# Designing a minibinder against an N-acetyltransferase 9-like protein

The target is an N-acetyltransferase 9-like protein from Eumetazoa, and the sequence used may be just one domain of it.

Target: MRINSETVLVGERIVLVPYRKEHVPRYHDWMQSPELLGQTASERLTLDQEYEMQQSWFQDENKCTFIIVDKNKWLQPEMTEIECMAGDVNLFVDDSQRDVAEIEIMIAEPSCRRCGLGREALLTMMNYGITSLGVQKYVAKIGCGNEPSLTLFHKLGFTEVFRK

The starting binder is an 83-residue miniprotein: VFVTMIVRRPKDDDDGFRLEAVVRARIGGDEVTITFTARETEDGTIELEADIEADDIDEEVLEFSAKAQELFVRIFRKLAKRR

A model of the two together, with the target as the first chain:
Amino acid sequence: MRINSETVLVGERIVLVPYRKEHVPRYHDWMQSPELLGQTASERLTLDQEYEMQQSWFQDENKCTFIIVDKNKWLQPEMTEIECMAGDVNLFVDDSQRDVAEIEIMIAEPSCRRCGLGREALLTMMNYGITSLGVQKYVAKIGCGNEPSLTLFHKLGFTEVFRK
Amino acid sequence: VFVTMIVRRPKDDDDGFRLEAVVRARIGGDEVTITFTARETEDGTIELEADIEADDIDEEVLEFSAKAQELFVRIFRKLAKRR
């Protein structure tokens, strides 16, 4: 989504930055993990396909993608944005009902899991969707075996509606 | 309470690196909006402006603004360097 391309969201422990080409190599490294592929219901891509997917996501006006950066780590001297990547968070706006969005999150770095970064990233993204994108309702689609995501969304007050 | 700073690069920036930031918070029962604008000078310092919109600008609001300003400056330096 081009609307978020010049926007950075700064929270207490996180910074959300627009998903850019510079992030793709690290994102691709994450997506070599069978665990993460399973948890996100993703297919393994080649590096070239990952770059093509990033460009497709940028061009899609219904898709808003931010990379989650660990703020406290990044604000240390000599730390680069790439070194501090923790995961990503996405909104997929329903084209037929644009006040409804699907929200997805992945905390890919093991050291960043269970540290509250996921909760903060979801809350930050949902507030952005409400205030800047006109979202009024959020939907999450979580695999039945993805216990970390199920726990996280349950703690945020999401309730199970359907099971596949 | 969750407070988020929204940082943007203005589209009409034709003279060097400039950022704008907005922070909205509820402090002492009052809604407070702080807007920052910053740019890097030739000698590498940061020129910053802050605008506080609140019904009552007391010590708590000023302290919050100072903390938000310090954070924005640190973020500004990181975003200026990623080029």
């Amino acid at each position: 989504m081009r609307i978020n391309s010049e926007t950075v969201l700064v929270g207490e422990r996180i910074v959300l930055v627009p998903y850019r080409k510079e992030h793709v190599p690290r994102y691709h490294d994450w997506m070599q993990s069978p665990e993460l592929l399973g948890q996100t219901a993703s297919e393994r891509l080649t590096l070239d396909q990952e770059y093509e997917m990033q460009q497709s996501w940028f061009q899609d006006e219904n898709k808003c993608t931010f990379i989650i950066v660990d703020k406290n780590k990044w604000l240390q001297p000599e730390m680069t944005e790439i070194e501090c990547m923790a995961g990503d968070v996405n909104l997929f706006v329903d084209d037929s009902q644009r006040d409804v969005a699907e929200i997805e999150i992945m905390i890919a770095e093991p050291s960043c899991r269970r540290c509250g970064l996921g909760r903060e990233a979801l809350l930050t993204m949902m507030n952005y969707g409400i205030t800047s994108l006109g979202v009024q309702k959020y939907v999450a689609k979580i695999g039945c075996g993805n216990e970390p995501s199920l726990t996280l969304f349950h703690k945020l007050g999401f309730t199970e509606v359907f099971r596949k | 309470v969750f407070v988020t700073m929204i940082v943007r690069r203005p589209k009409d920036d034709d003279d060097g690196f400039r950022l704008e930031a907005v922070v909205r918070a509820r402090i002492g029962g009052d809604e407070v909006t702080i807007t920052f604008t910053a740019r890097e000078t030739e000698d590498g310092t940061i020129e910053l402006e802050a605008d506080i919109e609140a019904d009552d600008i007391d010590e708590e609001v000023l302290e919050f603004s100072a903390k938000a300003q310090e954070l924005f400056v640190r973020i500004f330096r990181k975003l200026a360097k990623r080029r």

The site centers on a target strand, Thr7 to Val10, and a nearby helix carrying Lys71, Trp74 and Leu75. The binder pairs its first strand with the former and lays its own helix against the latter.

All structures and binding effects here come from computation, not measurement. Each design is built on, and compared with, the best so far, called the reference.

## Design 1: F2K/K78W/R82Y

Binder Phe2 rests on target Glu120 and Leu123. Binder Lys78 lies against target Trp74 and Leu75 and hydrogen-bonds to the backbone of Trp74, Gln76 and Met79. Binder Arg82 forms a salt bridge with target Glu81 but also presses against the like-charged Arg20.

The thing to know about F2K/K78W/R82Y is that it greatly weakens the predicted interaction. No reliable bound arrangement emerges. Tryptophan cannot reproduce lysine's hydrogen bonding to several backbone carbonyls, which is a plausible cause, but any of the three mutations could be responsible.

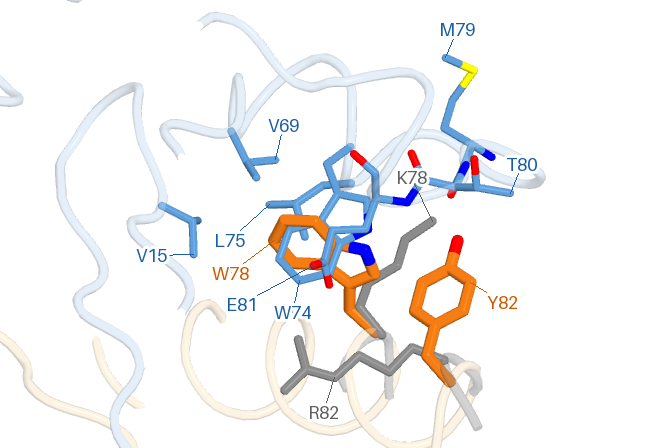
K78W and R82Y laid onto the starting pose near target Trp74, Leu75, Met79 and Glu81, with old side chains gray, new ones orange and target residues blue. In every panel, a dashed line is a polar contact in that particular model; the text goes by what most predictions agree on, which may be fewer bonds.

## Design 2: E59D

Binder Glu59, in the helix, has no lasting contact with the target. With the reference as the baseline, E59D keeps predicted affinity about level. Aspartate makes no contact either, and shortening an acidic side chain away from the interface probably changes little. The starting design remains the reference.

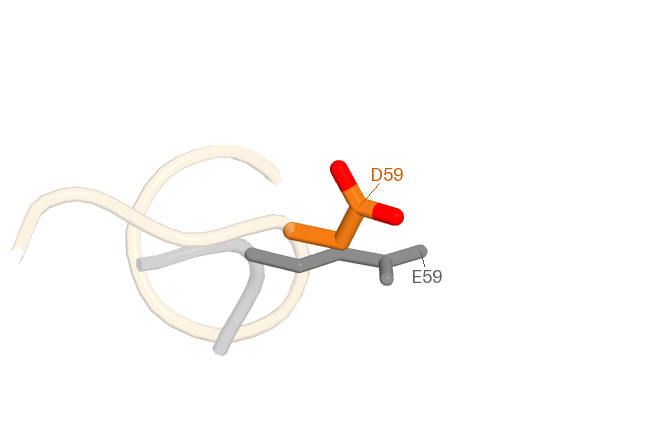
E59D, with no target residue near enough to draw.

## Design 3: L71Q/R74L/R82I

Binder Leu71 touches target Val10 and Lys71, binder Arg74 leans on target Leu75, and binder Arg82 sits by target Arg20 and Glu81. Once L71Q/R74L/R82I is made, the predicted interaction is roughly preserved, and the reference stands.

Binder Gln71 hydrogen-bonds to target Lys71, Leu74 keeps the contact with target Leu75, and Ile82 only grazes target Trp74 and Glu81. Binder Lys81 gains a hydrogen bond to the backbone of target Pro77, while binder Met5 and Lys78 lose some contacts. Gains and losses may cancel.

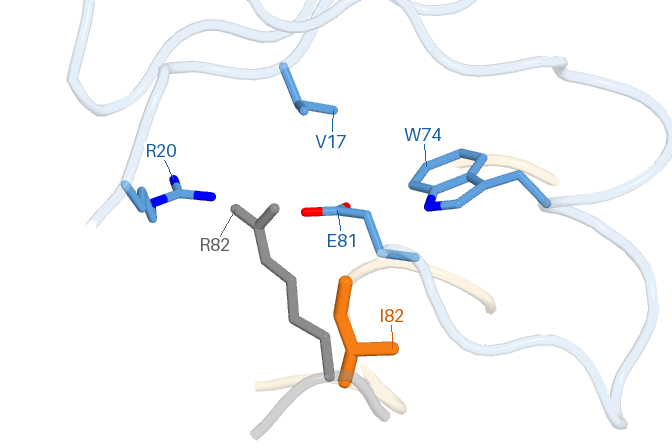
R82I beside target Val17, Arg20, Trp74 and Glu81.

## Design 4: T33I/S65K/R82M

Binder Thr33, in the third strand, and Ser65, in the helix, do not engage the target, while Arg82 still lies by target Arg20 and Glu81. For complex formation, T33I/S65K/R82M is a predicted gain, and it becomes the reference.

Binder Ile33 and Lys65 stay out of contact, and Met82 nestles against target Glu81. Binder Ile75 now reaches target Trp74 and binder Lys81 bonds to the Pro77 backbone, though binder Phe2, Val7 and Leu71 each give up some packing. Methionine may help by removing the repulsion from target Arg20 while still covering the surface. Charge removal is unlikely to be the whole story, since the design with isoleucine there was level, and the other two mutations may contribute.

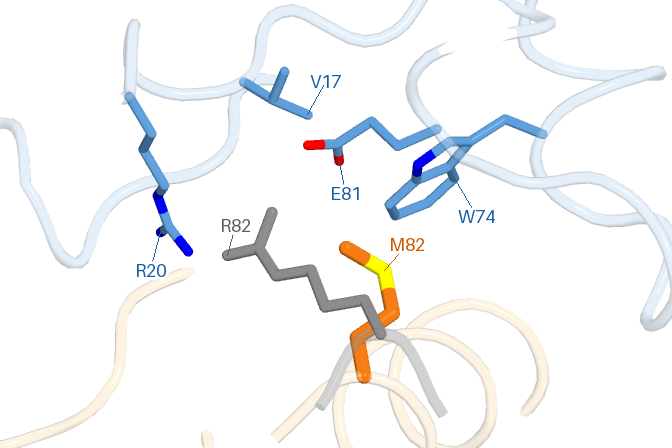
R82M beside target Val17, Arg20, Trp74 and Glu81.

## Design 5: R74E

Binder Arg74 rests against target Leu75. Predicted binding after R74E is essentially unchanged, so the mutation is not kept. Glutamate touches the same leucine, and binder Leu71 regains target Val10. The contact probably uses the side chain's hydrocarbon stem, which would explain why reversing the charge matters so little.

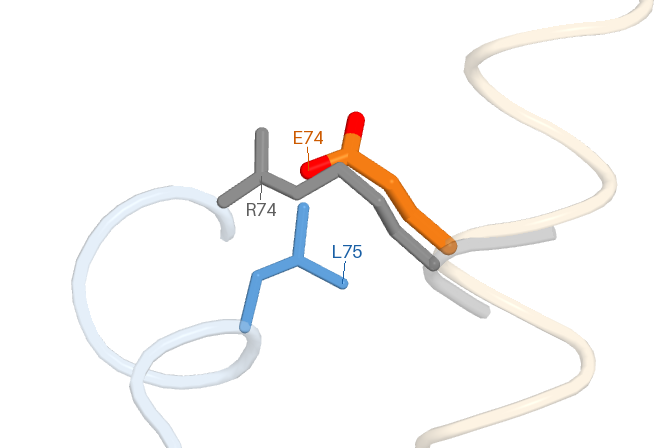
R74E next to target Leu75.

## Design 6: R74Q

The same binder arginine, lying on target Leu75, now becomes a neutral glutamine. When R74Q is modeled, the complex is about as stable as before, and the reference stays. Glutamine also meets Leu75, again suggesting that the stem matters more than the tip. Binder Phe2 and Val7 recover contacts with target Glu120 and Val8, respectively, to no evident benefit.

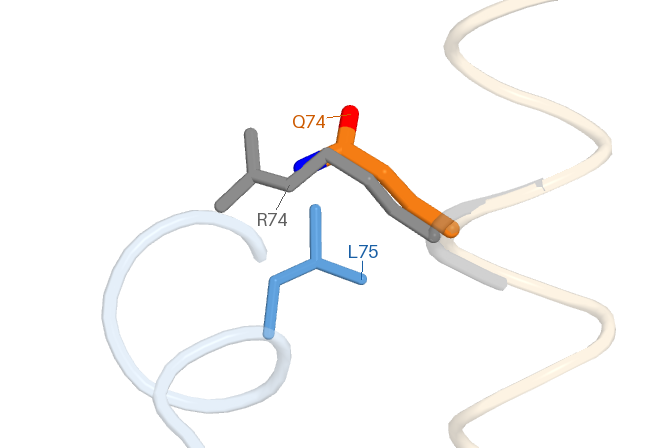
R74Q next to target Leu75.

## Design 7: L79N

Binder Leu79 sits against target Val8 and Trp74, linking the strand and helix of the site. The main point about L79N is that it severely weakens the predicted interaction. The binder no longer settles into a credible pose, and the mutation is dropped.

Because this is a single substitution, the loss can be assigned to this position. Asparagine probably fails because it puts a shorter, polar side chain between nonpolar surfaces, where its amide sheds water without finding good hydrogen-bond partners.

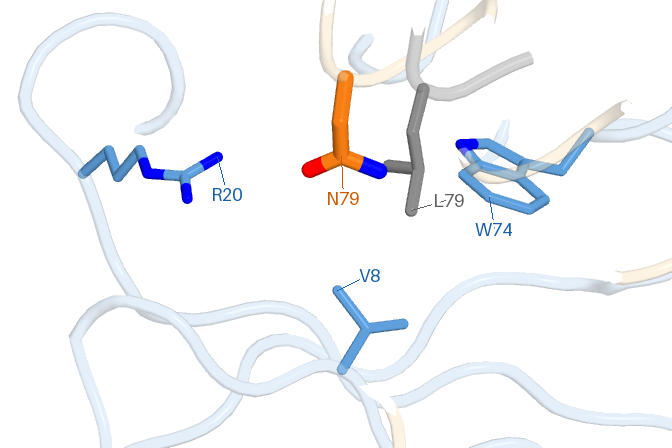
L79N among target Val8, Arg20 and Trp74.

## Design 8: T4P/I75V

In the reference, binder Thr4, in the N-terminal loop, touches target Thr124 and hydrogen-bonds to Asn127. Binder Ile75 contacts target Val10 and Trp74. Against that baseline, T4P/I75V raises predicted affinity and becomes the new reference.

Binder Pro4 gives up the hydrogen bond but lies against both target residues, and Val75 keeps isoleucine's partners. Binder Val7, Arg8 and Leu71 gain packing along the target strand, while Met5 loses its packing against target Val10. Proline may stiffen the loop, and the smaller valine may let the helix seat more comfortably, but their effects cannot be separated.

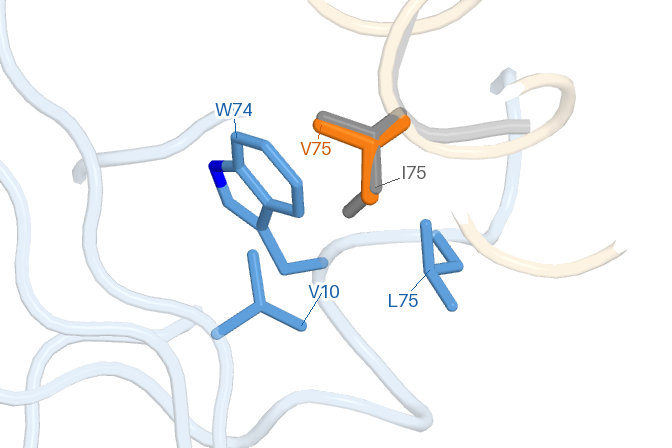
I75V among target Val10, Trp74 and Leu75.

## Design 9: F2K/R8M/R24L

Binder Phe2 now just brushes target Gly11 and Glu12, binder Arg8 lies on target Thr7, and binder Arg24, in the second strand, is out of contact. With F2K/R8M/R24L in place, the predicted interaction is undermined, and the design is set aside.

Binder Lys2 forms a salt bridge with target Glu12, Leu24 remains out of contact, and the pose shifts. Backbone hydrogen bonds to target Val10 and Val8 now come from binder Ile6 and Met8 instead of Met5 and Val7. The strand has slipped by one residue, and binder Ile6 loses target Leu9. This altered register probably outweighs the salt bridge, though which mutation causes it is unclear.

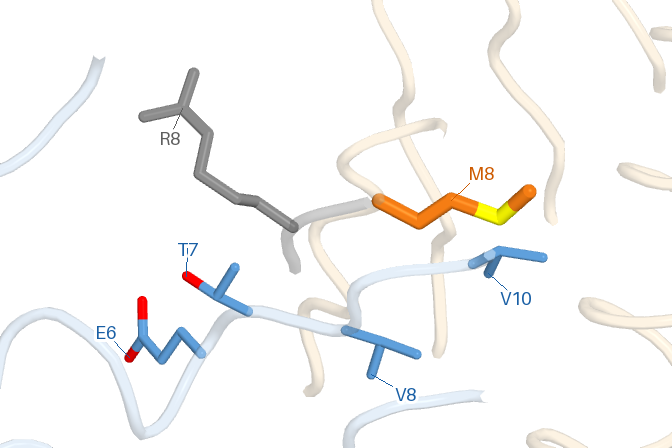
R8M along target Glu6, Thr7, Val8 and Val10.

## Design 10: I6T/K81A/M82S

Binder Ile6 covers target Leu9, binder Lys81 hydrogen-bonds to the backbone of target Pro77, and binder Met82 touches target Trp74 and Glu81. The predicted consequence of I6T/K81A/M82S for complex formation is a loss, so the reference holds.

Binder Thr6 still reaches target Leu9, but Ala81 and Ser82 no longer engage the target. The short side chains probably leave the helix end unanchored, and threonine offers less nonpolar surface. The cost could lie with any or all of them.

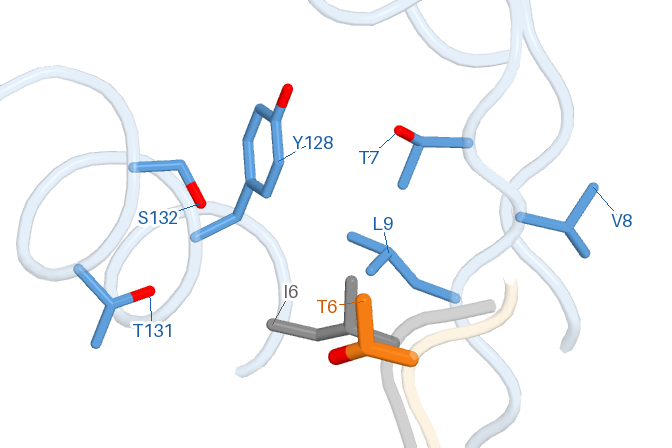
I6T near target Leu9, Tyr128, Thr131 and Ser132.

## Design 11: V3A

Binder Val3, in the N-terminal loop, makes no persistent target contact. Predicted binding after V3A is improved, and this design takes over as the reference.

Alanine makes no contact either, but binder Phe2 gains target Asn127, binder Ile6 gains target Tyr128, and binder Leu71 gains target Lys71. The effect appears indirect: a smaller, unbranched residue may let the loop and strand settle against the target helix carrying Asn127 and Tyr128.

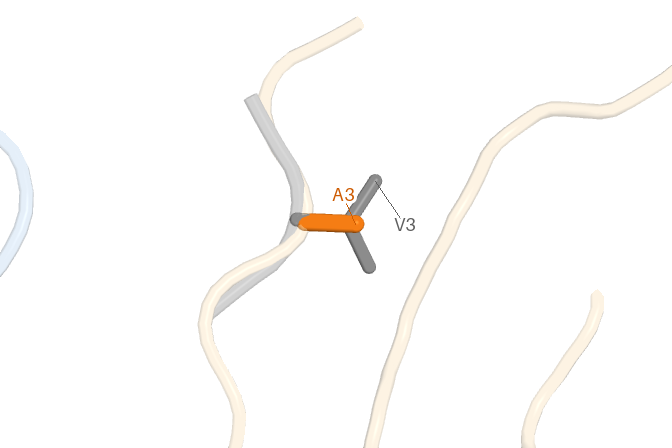
V3A, with no target residue close enough to show.

## Design 12: R74E

Binder Arg74 still leans on target Leu75 in the updated reference. When R74E is modeled here, the stability of the complex is largely unaffected, and arginine stays. Glutamate again keeps the leucine contact, supporting the idea that charge is unimportant at this position.

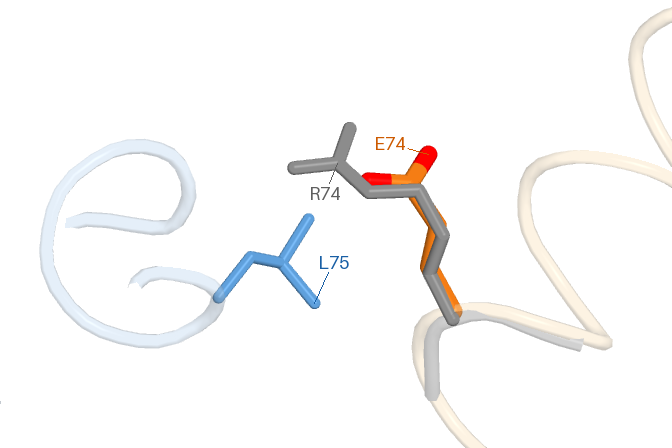
R74E beside target Leu75.

## Design 13: T37I

Binder Thr37, in the third strand, does not engage the target. What matters about T37I is that it leaves the predicted interaction much as it was, so it is not carried forward. Isoleucine makes no contact either and, being β-branched like threonine, probably suits the strand similarly.

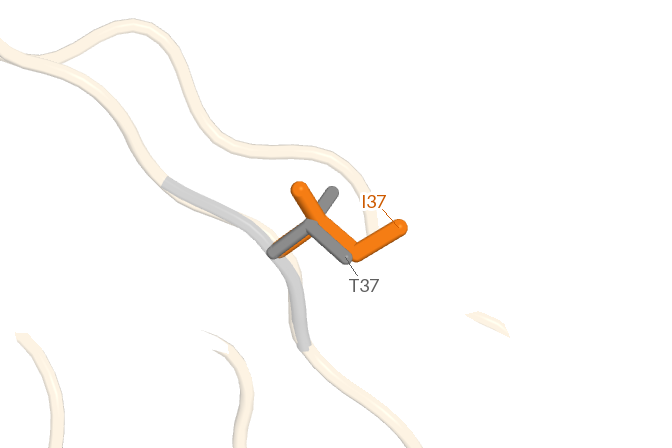
T37I, with no target residue within drawing range.

## Design 14: A68F/A80Q

Binder Ala68 and Ala80 lie in the helix, and neither holds a target contact. Relative to the reference, A68F/A80Q keeps predicted affinity near baseline and is not adopted. Binder Met5 regains packing against target Val10, but neither larger side chain finds a target partner, so the extra bulk seems to go unused.

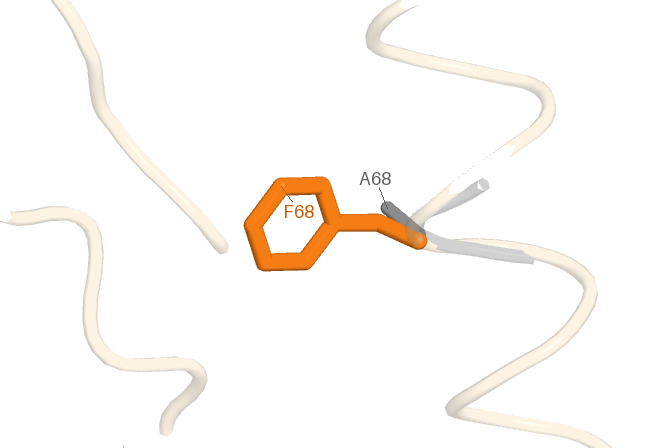
A68F, with no target residue near enough to draw.

## Design 15: A80Q

Here binder Ala80, which is out of contact, changes alone. Once A80Q is made, the predicted interaction stays about that of the reference, which is retained. Glutamine does not engage the target, suggesting a tolerant position, and binder Leu71 loses its contact with target Lys71 at no apparent cost.

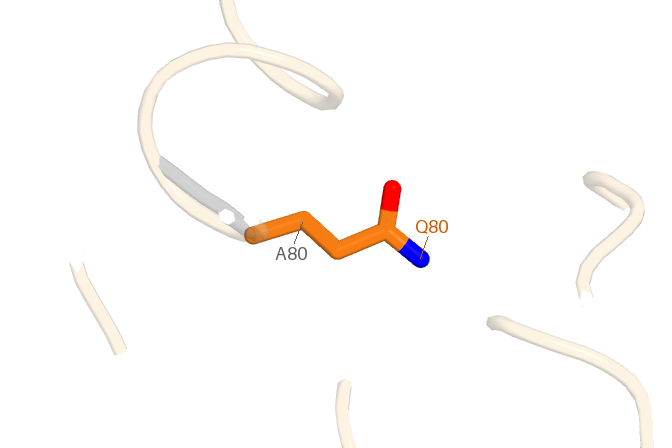
A80Q, with no target residue close enough to show.

## The best design and what the target wants

Design 11 is the best overall, carrying V3A/T4P/T33I/S65K/I75V/R82M. It is predicted to bind far better than the start, with a confidently modeled interface.

Final sequence: VFAPMIVRRPKDDDDGFRLEAVVRARIGGDEVIITFTARETEDGTIELEADIEADDIDEEVLEFKAKAQELFVRVFRKLAKMR

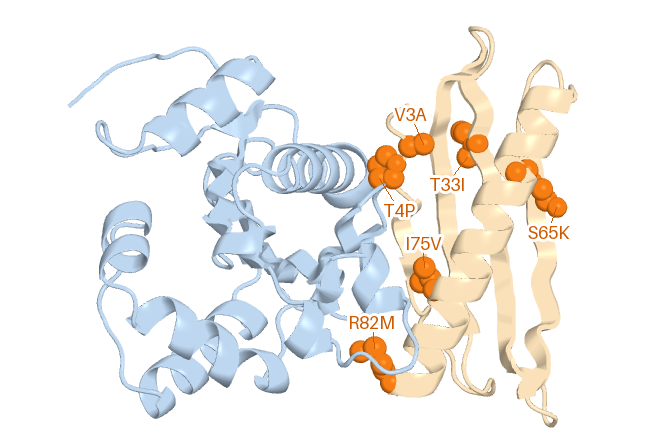
The final complex, with the target pale blue, the binder pale orange and side chains that differ from the start as orange spheres.

The predictions favor a binder strand held in register, with Met5, Val7 and Arg9 bonding through their backbones to target Val10, Val8 and Glu6, and a nonpolar Ile6 covering target Leu9 and Tyr128. Ahead of it, they favor a small residue at binder position 3, with Phe2 and Pro4 resting near target Asn127.

On the binder helix, they favor aliphatic side chains at positions 75 and 79 against target Val8, Val10 and Trp74, with the clearest evidence for Leu79. The best design also has Leu71 on target Val10 and Lys71, lysines at 78 and 81 bonding to the target backbone from Trp74 to Met79, and a long, neutral Met82 against target Trp74 and Glu81, although none of these was varied alone. Binder position 74 accepts positive, negative or neutral side chains that reach target Leu75.

Above all, the predictions argue against a small polar residue such as asparagine at binder position 79. Less directly, they caution against shifting the strand register, putting lysine at 2, placing bulky aromatics at 78 and 82, or trimming the side chains at 6, 81 and 82.